Variants of an antibody Fv against TusC

The target is protein TusC from Salmonella typhi: MKRIAFVFSTAPHGSASGREGLDALLATSALTEALGVFFISDGVFQLLPGQKPDAVLARDYIATFKLFDLYDIDQCWICAASLRERGLENVNFVVNATPLEPVALRRELGNYDVILRF

The starting Fv, with each chain numbered sequentially: VH: QVQLVQSGAEVKKPGASVKVSCKASGYTFTDYYMHWVRQAPGQGLEWMGYINPKDGKAKYHQNFKDRVTMTRDTSISTAYMELSRLRSDDTAVYYCARESSSSGEYYYIVYWGQGTTVTVSS VL: DIVMSQSPSSLSASVGDRVTITCKSSQSLLDEFSGKNLLAWYQQKPGKSPKLLIYWASTLQSGVPDRFSGSGSGTDFTLTISSLQPEDFATYYCQQDLTLWTFGQGTKLEIK

Backbone model:
């Protein structure tokens, strides 16, 4: 069975990439549990609580990350170095993502056969 | 002080298996990936795979995938590499090597075991 | 696998010489997670384990003499020994750590 990684590297409000990634992730999770989710670089901003609610789509999109447990998405990683660079080390995120240093992220990503980037 | 002490030399016949041990000390065994690398006589270094001692998951080079098993025993801080269906071209020195620091803020250090000579002859 | 090609395969040199060894990778070794070029240089003497000299392409390992230096980025890397000493006669390997581990074929440095 192929293992599929979803890598989020862009901010939630600067492009549709994060929404497209979330939609693909949730659709794929209905077909397999062999998937992992990675937040790196500006992608770490996608997990911040209290996103500006000016657009219903933005609010719905961010709130949908909270459904990871209901979709059995329990392999979720976040780059500790990206958090430090952005001052986010002590922020409570909307999902339970495990912080990993770059080398451990690289090793974990190497366990996946297909990598989708957003 | 970090040390990796490997088991002694082995002589095997073709078709047999060998299990090499690597006992770690001087650091928290489960915090660092352990790699296995071999070197045939007069040849270069050949990466075989690694194990994450925390969860026991391993990744193997495709050339060894069907014949190698990497395990560990966290209670004695020891990693193992077993190679089955041995051939004469598996004659080599086998090294364990602890992966570098995980942080880009710190030094990158790789520690090597002393090597275990495995000779496969009929 | 990322292929690592070293040049030359061997060379002869005298004490005091400046020596340059090159390593080329089949793809960029720049790591998106750390921002480092994940290229290392090792020295190996007969019967001994490899010894790390240079990491992240150009960072000198603690305890390694400063006559050793590394340079390069992306796919092209160089190890330089500025003034060769008797203890420097050995085999040298480059190694990438971006995906898994891959080593160059080695460069044997011999006394002339």
């Amino acid at each position: 069975m192929k293992r599929i990684a979803f890598v989020f590297s862009t901010a939630p409000h600067g492009s549709a990439s994060g929404r497209e990634g979330l939609d693909a992730l949730l659709a794929t999770s209905a077909l397999t549990e062999a998937l992992g989710v990675f937040f790196i670089s500006d992608g770490v901003f996608q997990l911040l609580p209290g996103q500006k609610p000016d657009a219903v789509l933005a609010r719905d999109y961010i709130a949908t990350f909270k459904l990871f447990d209901l979709y059995d998405i329990d392999q979720c990683w976040i780059c500790a170095a990206s958090l430090r660079e952005r001052g986010l080390e002590n922020v409570n995120f909307v999902v339970n993502a495990t912080p990993l240093e770059p080398v451990a992220l690289r090793r974990e990503l190497g366990n996946y056969d297909v990598i989708l980037r957003f | 002080q970090v040390q990796l002490v490997q088991s002694g030399a082995e002589v095997k016949k073709p078709g047999a298996s060998v299990k090499v041990s690597c006992k770690a000390s001087g650091y928290t065994f489960t915090d660092y990936y352990m790699h296995w690398v071999r070197q045939a006589p007069g040849q270069g270094l050949e990466w075989m795979g690694y194990i994450n001692p925390k969860d026991g998951k391993a990744k193997y080079h495709q050339n060894f995938k069907d014949r190698v098993t990497m395990t560990r025993d966290t209670s004695i801080s020891t990693a193992y590499m077993e190679l089955s269906r041995l051939r004469s071209d598996d004659t080599a020195v086998y090294y364990c090597a602890r992966e570098s620091s995980s942080s880009g803020e710190y030094y990158y250090i790789v520690y090597w075991g002393q090597g275990t000579t495995v000779t496969v002859s009929s | 696998d990322i292929v690592m090609s070293q040049s030359p395969s061997s060379l002869s040199a005298s004490v005091g010489d400046r020596v340059t060894i090159t390593c080329k990778s089949s793809q960029s070794l720049l790591d998106e997670f750390s921002g480092k070029n994940l290229l290392a240089w090792y020295q190996q003497k007969p019967g001994k384990s490899p010894k790390l000299l240079i990491y992240w392409a150009s960072t000198l390992q603690s305890g390694v003499p400063d006559r050793f230096s590394g340079s390069g980025s992306g796919t092209d890397f160089t190890l330089t020994i500025s003034s060769l000493q008797p203890e420097d006669f050995a085999t040298y390997y480059c190694q990438q750590d971006l995906t898994l581990w891959t080593f160059g074929q080695g460069t044997k440095l011999e006394i002339k």

All structures and outcomes here are computed predictions, and none has been confirmed by experiment.

Q: Is the predicted effect of heavy-chain Tyr106Thr + light-chain Leu38Val + light-chain Asp97Glu on affinity positive, negative or null?

A: Negative, so the starting design stays. In that design, light-chain Leu38 rests against target Arg106, and light-chain Asp97 forms salt bridges with target Arg106 and Arg107. The candidate cannot be placed reliably on the target, and no single change can be blamed.

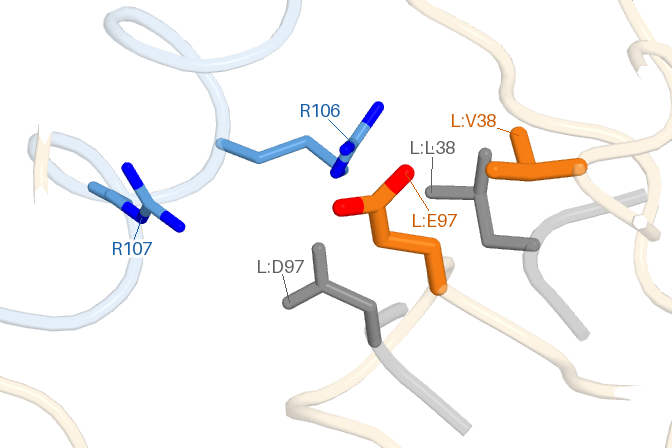
Light-chain Asp97Glu and Leu38Val by target Arg106 and Arg107, with old side chains gray, new ones orange and target residues blue. In every panel, a dashed line is a polar contact in that particular model; the description keeps to bonds found in a majority of the models.

Q: May I ask whether heavy-chain His35Tyr + heavy-chain Ser102Trp + light-chain Leu98Trp is bad news for predicted binding?

A: Yes, it is bad news. The original residues only graze the target: heavy-chain His35 at Arg107, heavy-chain Ser102 along Glu101 to Val103, and light-chain Leu98 at Arg106 and Arg107. Larger rings may crowd these spots, though the resulting complex is too uncertain to show it.

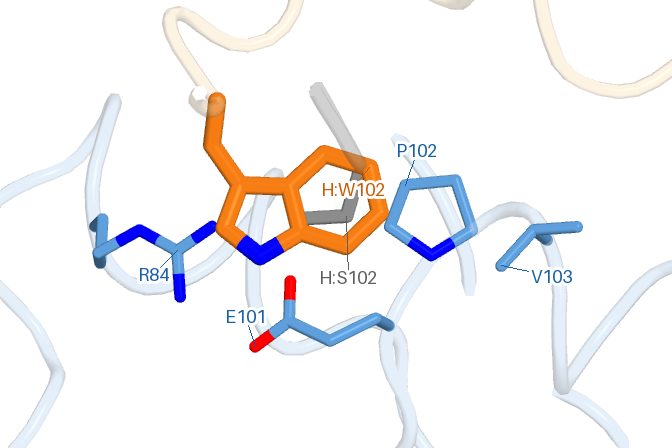
Heavy-chain Ser102Trp with target Arg84, Glu101, Pro102 and Val103, the old binder overlaid on the new pose.

Q: Which is predicted to bind more strongly, light-chain Phe33Tyr or the best design so far?

A: The best design so far. Light-chain Phe33 nestles among target Ile40, Pro102, Leu105, Arg106 and Leu109, a mostly hydrophobic patch. Tyrosine yields no dependable binding arrangement, perhaps because its added hydroxyl is costly to bury there.

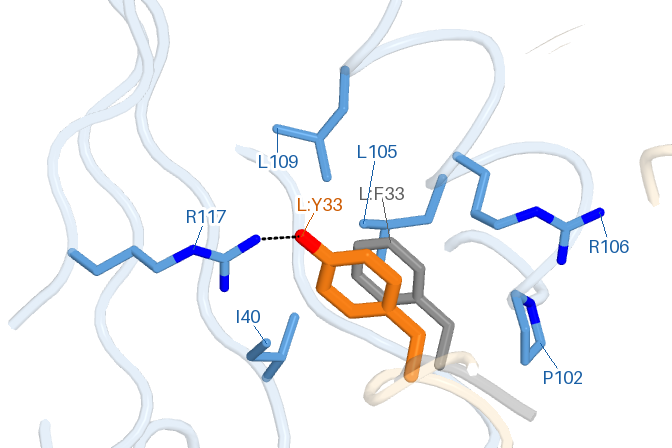
Light-chain Phe33Tyr among target Ile40, Pro102, Leu105, Arg106, Leu109 and Arg117.

Q: Should I prioritize heavy-chain Glu99Gln + light-chain Phe33Ser + light-chain Leu38Asp when choosing binders to make?

A: No, predicted binding falls. The changes remove the charge that pairs heavy-chain Glu99 with target Arg107, the light-chain ring in the hydrophobic patch, and the nonpolar light-chain leucine beside target Arg106. Any of these losses could explain why the candidate finds no clear footing.

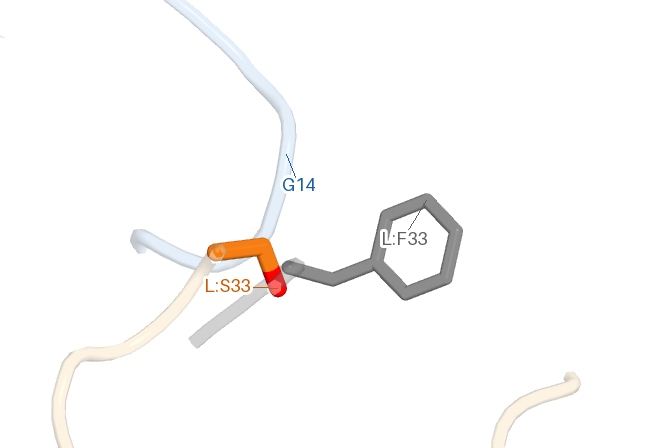
Light-chain Phe33Ser with target Gly14, the old binder overlaid on the new pose.

Q: With heavy-chain Tyr50Gln + heavy-chain Glu99Tyr + light-chain Leu98Asp, is the binder expected to become less sticky toward the target?

A: Yes, less sticky in the prediction. The replaced residues all meet target Arg107: heavy-chain Tyr50 leans on it and hydrogen-bonds to its backbone, heavy-chain Glu99 balances its charge, and light-chain Leu98 brushes it. Disturbing this cradle plausibly accounts for the candidate's uncertain placement.

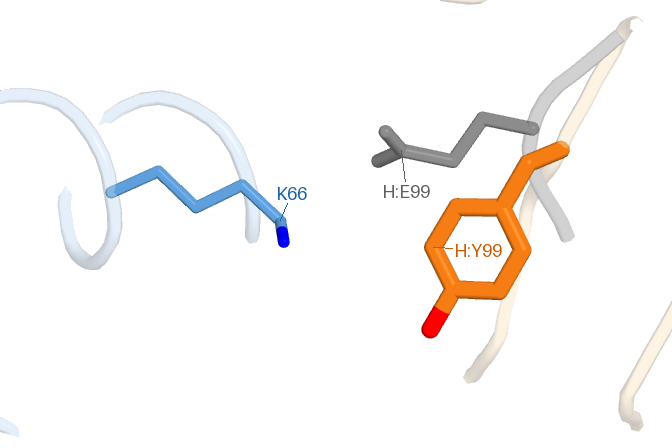
Heavy-chain Glu99Tyr with target Lys66, the old binder overlaid on the new pose.

Q: Does light-chain Phe33Asp compromise modelled binding relative to the best design so far?

A: Yes, it does. A short, charged side chain replaces the ring that lies against target Ile40, Leu105 and Leu109, and no trustworthy complex emerges. Aspartate probably fills too little of the patch and resists shedding its water.

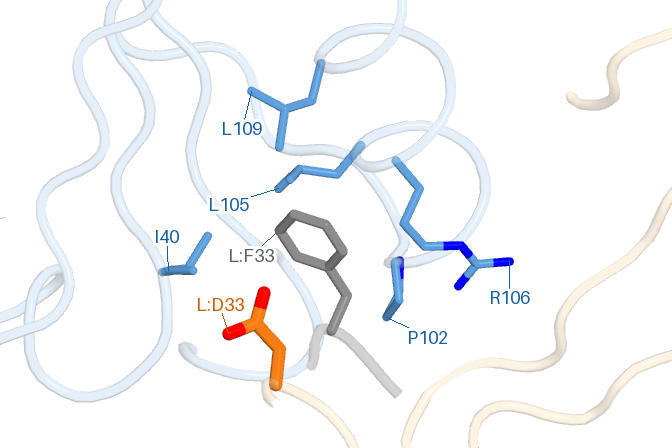
Light-chain Phe33Asp with target Ile40, Pro102, Leu105, Arg106 and Leu109.

Q: Is the computed effect of heavy-chain Ser103Thr + heavy-chain Tyr106Thr + light-chain Leu38Val on affinity positive, negative or null?

A: Positive, and all three changes carry forward. The contacts do not explain why: heavy-chain 103 still skims target Glu101, heavy-chain 106 still has no consistent partner, and light-chain 38 still lies against target Arg106. The first candidate shares two of these changes, so the contrast comes from adding heavy-chain Ser103Thr, keeping light-chain Asp97, or both.

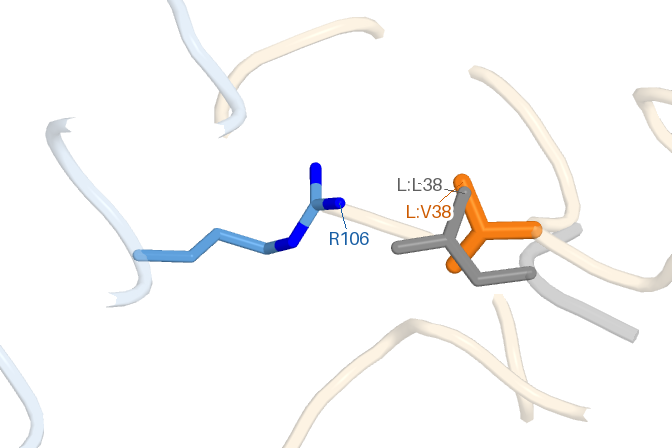
Light-chain Leu38Val beside target Arg106.

Q: Would heavy-chain Ser102Arg be bad news for predicted binding?

A: No, it is good news, and this becomes the best design so far. In CDR-H3, the serine rests on target Glu101, whereas the arginine makes a backbone-to-backbone hydrogen bond with it and reaches target Ala104. Heavy-chain Gly104 also gains a hydrogen bond to target Glu101, though heavy-chain Glu105 loses its salt bridge to target Arg84. The benefit may come from a better-seated loop, since the arginine forms no salt bridge itself.

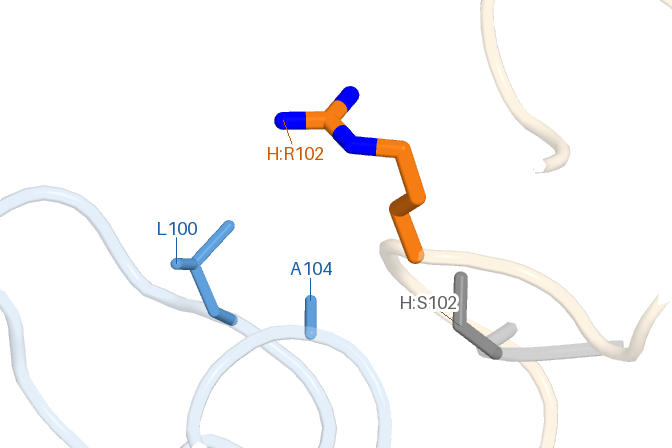
Heavy-chain Ser102Arg with target Leu100 and Ala104, the old binder overlaid on the new pose.

Q: Between heavy-chain Thr103Lys and the best design so far, which has the stronger predicted binding?

A: Neither; they look about equivalent, and threonine stays. It lightly touches target Pro99, Leu100 and Glu101, while lysine only grazes that glutamate. Opposite charges near each other do not guarantee a salt bridge.

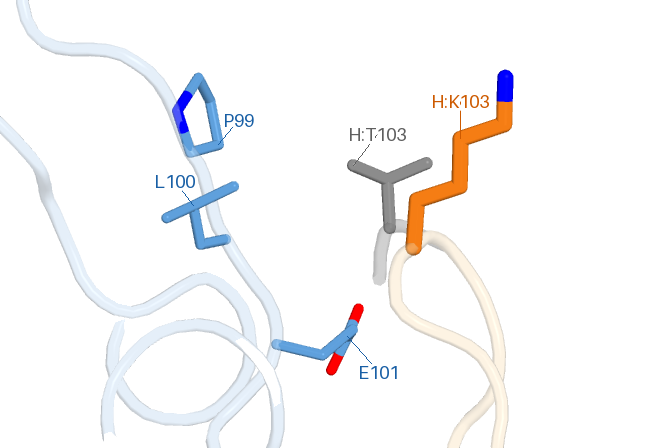
Heavy-chain Thr103Lys near target Pro99, Leu100 and Glu101.

Q: Does light-chain Asp97Gln deserve priority among binders to make?

A: No, predicted binding falls sharply. This CDR-L3 aspartate pairs with target Arg106 and Arg107 and makes a backbone hydrogen bond to the former. With neutral glutamine the Fv has no convincing position, which suggests that negative charge matters here.

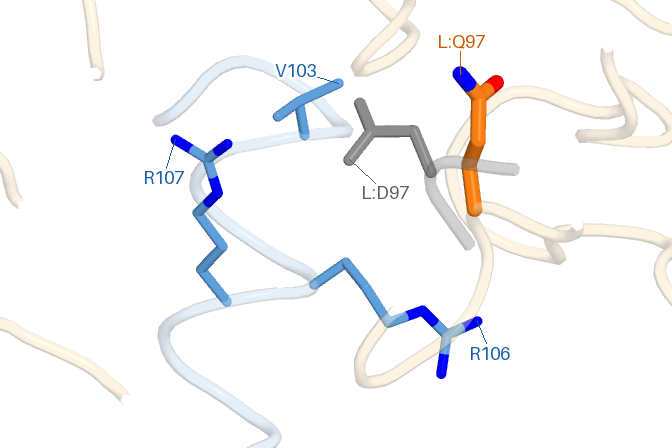
Light-chain Asp97Gln with target Val103, Arg106 and Arg107.

Q: Can you tell me whether heavy-chain Tyr50Asp makes the modelled binder less sticky?

A: No, it is predicted to be about equally sticky, and tyrosine is retained. Aspartate trades the ring's packing against target Arg107 for a salt bridge. Meanwhile heavy-chain Glu99 loses its own bridge to that arginine, and positively charged heavy-chain Lys59 comes close to it, so gains and losses may cancel.

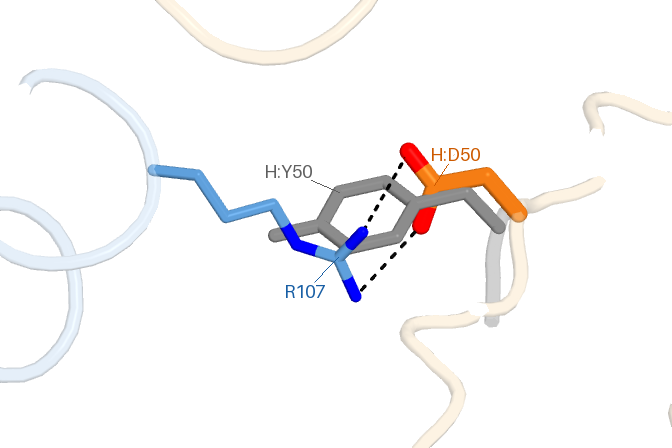
Heavy-chain Tyr50Asp beside target Arg107.

Q: Does heavy-chain Thr106Gln + light-chain Asp31Glu + light-chain Val38Asp compromise predicted binding?

A: Yes, severely. In the best design so far, heavy-chain Thr106 touches target Arg84, while light-chain Asp31 and Val38 press against target Arg106, the aspartate adding a salt bridge. Clustered acids might repel each other or spoil that fit, but the new geometry is unreliable and the changes cannot be separated.

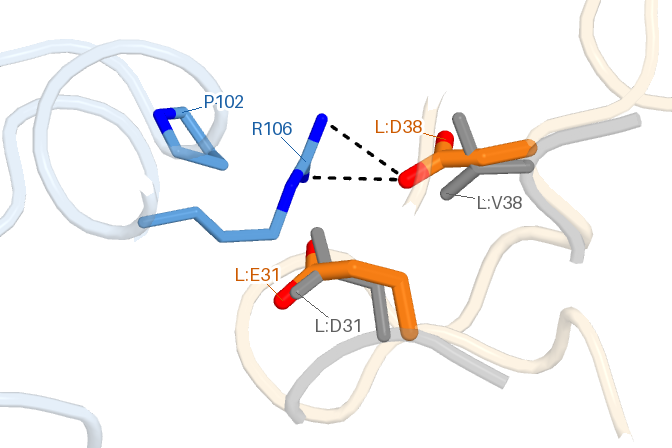
Light-chain Asp31Glu and Val38Asp with target Pro102 and Arg106.

Q: Is heavy-chain Arg102Tyr positive, negative or null for expected affinity?

A: Negative, so arginine stays. Tyrosine lies against target Arg84 and Glu101, and the binder shifts. Backbone hydrogen bonds from heavy-chain positions 102 and 104 to target Glu101 disappear, and new bonds from heavy-chain Tyr33 to target Glu108 apparently do not compensate.

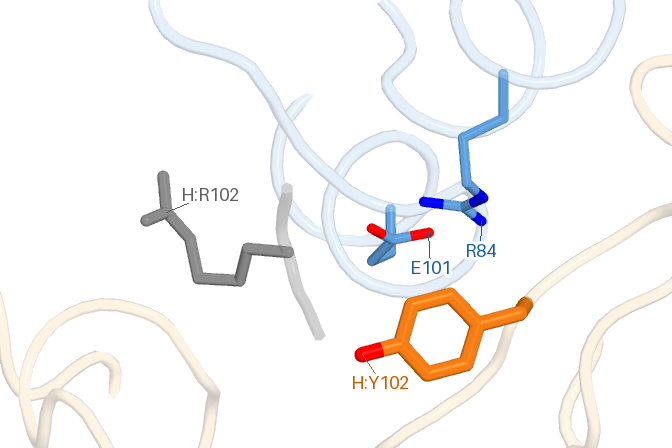
Heavy-chain Arg102Tyr with target Arg84 and Glu101, the old binder overlaid on the new pose.

Q: May I ask if heavy-chain Tyr33Phe is bad news for computed binding?

A: It is neither good nor bad, and is not adopted. Either ring at this CDR-H1 position sits against target Ala104 and Arg107. Some backbone hydrogen bonds rearrange elsewhere, but the hydroxyl appears dispensable.

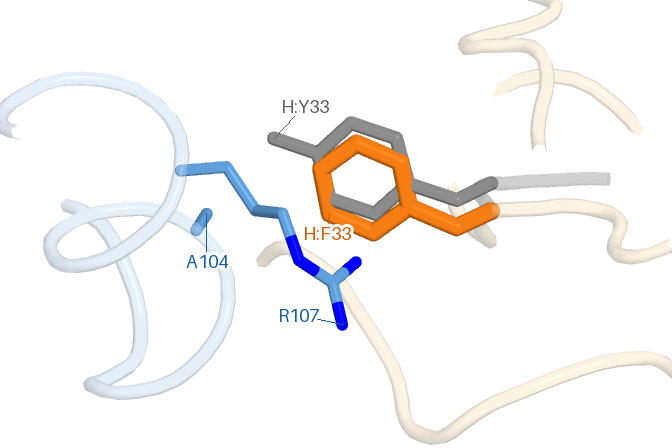
Heavy-chain Tyr33Phe beside target Ala104 and Arg107.

Q: How does heavy-chain Lys59Gln + heavy-chain Thr103Met + light-chain Asp97Trp rank against the best design so far?

A: The best design so far is predicted to bind far more strongly. There, heavy-chain Lys59 hydrogen-bonds to target Asn111, and heavy-chain Thr103 makes only glancing contact. The candidate has no well-defined placement. Losing the light-chain acid facing target Arg106 and Arg107 is a likely contributor, given the result for light-chain Asp97Gln alone, though the other changes may add to it.

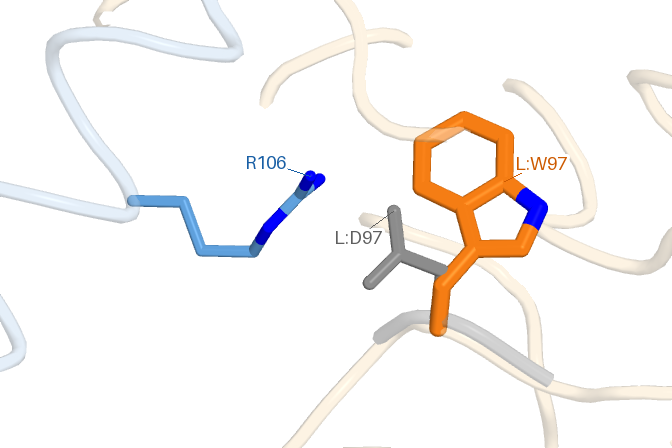
Light-chain Asp97Trp with target Arg106, the old binder overlaid on the new pose.

Q: Should I prioritize making heavy-chain Tyr107Ala + heavy-chain Ile109Leu + light-chain Asp97Glu?

A: Yes, predicted binding rises, and all three changes carry forward. Heavy-chain Ala107 meets target Val103, where tyrosine has no lasting contact, while heavy-chain 109 remains without a partner. Heavy-chain Gly104 bonds backbone to backbone with target Val103, and heavy-chain Glu105 regains its bridge to target Arg84, although heavy-chain Arg102 loses its bond to target Glu101.

Light-chain Glu97 keeps the backbone hydrogen bond to target Arg106 but lacks the aspartate's salt bridges. The smaller alanine may let CDR-H3 settle closer, but no change is isolated. Light-chain Asp97Glu also appears in the first candidate, so its effect may depend on its company.

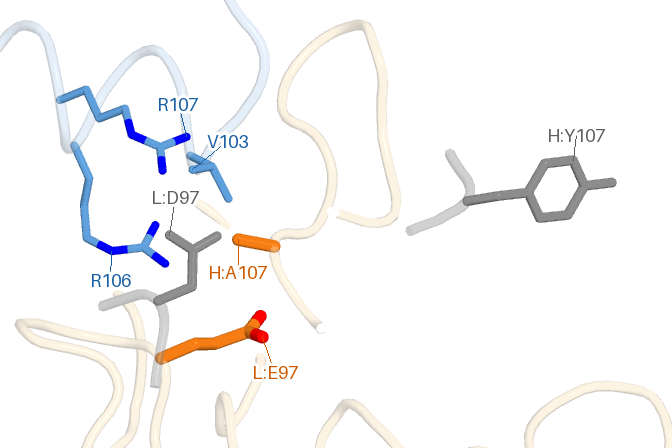
Light-chain Asp97Glu and heavy-chain Tyr107Ala with target Val103, Arg106 and Arg107.

Q: With heavy-chain Ser100Gly + heavy-chain Thr103Ser + light-chain Asn37Tyr, is the binder predicted to become less sticky?

A: Yes, it is modelled as less sticky. Heavy-chain 100 and light-chain 37 have no stable target contact before or after, and heavy-chain 103 still brushes target Glu101. Light-chain Glu97 even gains a salt bridge to target Arg106, so the contacts leave the decline unexplained.

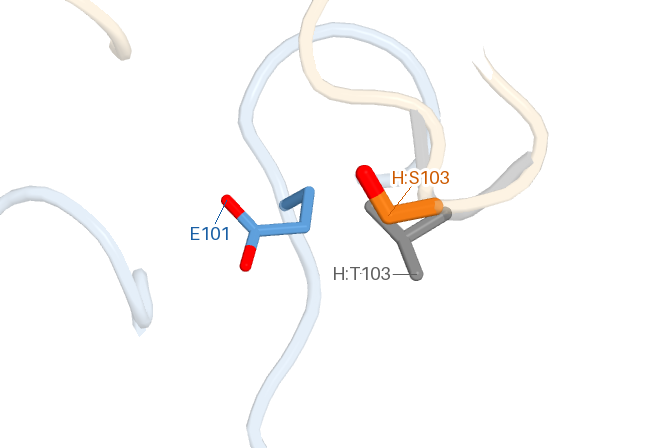
Heavy-chain Thr103Ser near target Glu101.

Q: Does heavy-chain Tyr33Asp + heavy-chain Gly104Met + light-chain Asp31Phe compromise expected binding relative to the best design so far?

A: Yes, greatly. Heavy-chain Asp33 swaps ring packing for a salt bridge at target Arg107, while light-chain Phe31 gives up a bridge to target Arg106 and lies against it and target Leu109. Heavy-chain Met104 loses glycine's backbone bond to target Val103, perhaps because the loop has little room for a side chain. The binder shifts and the bridge to target Arg84 breaks, with no single change identifiable as the cause.

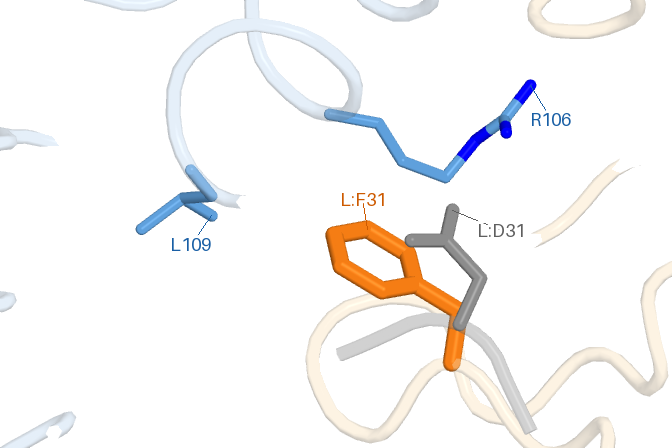
Light-chain Asp31Phe with target Arg106 and Leu109, the old binder overlaid on the new pose.

The overall best design carries heavy-chain Ser102Arg + Ser103Thr + Tyr106Thr + Tyr107Ala + Ile109Leu and light-chain Leu38Val + Asp97Glu. It is predicted to bind far better than the start, with moderate confidence in its modelled interface.

Its sequence is: VH: QVQLVQSGAEVKKPGASVKVSCKASGYTFTDYYMHWVRQAPGQGLEWMGYINPKDGKAKYHQNFKDRVTMTRDTSISTAYMELSRLRSDDTAVYYCARESSRTGETAYLVYWGQGTTVTVSS VL: DIVMSQSPSSLSASVGDRVTITCKSSQSLLDEFSGKNVLAWYQQKPGKSPKLLIYWASTLQSGVPDRFSGSGSGTDFTLTISSLQPEDFATYYCQQELTLWTFGQGTKLEIK

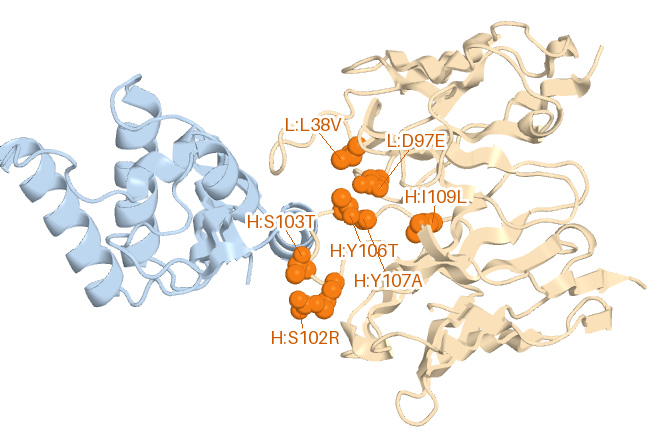
The whole final complex, with the target pale blue, the binder pale orange and side chains that differ from the start as orange spheres.

The predictions favor a binder that surrounds target Arg106 and Arg107 with acids and packing side chains. Light-chain Asp31 and heavy-chain Glu99 supply salt bridges, light-chain 97 carries aspartate or glutamate, and heavy-chain Tyr33 and Tyr50 provide rings, although phenylalanine at the former or aspartate at the latter does about as well. The neighboring hydrophobic patch prefers light-chain Phe33 to tyrosine or aspartate. In heavy-chain CDR-H3, the favored combination has Arg102, small Gly104 and Ala107 against target Val103, and Glu105 paired with target Arg84.

The predictions argue against polar replacements at light-chain 33, uncharged ones at light-chain 97, and large aromatic rings at heavy-chain 102. They also caution against valuing a new salt bridge without checking which contacts it displaces.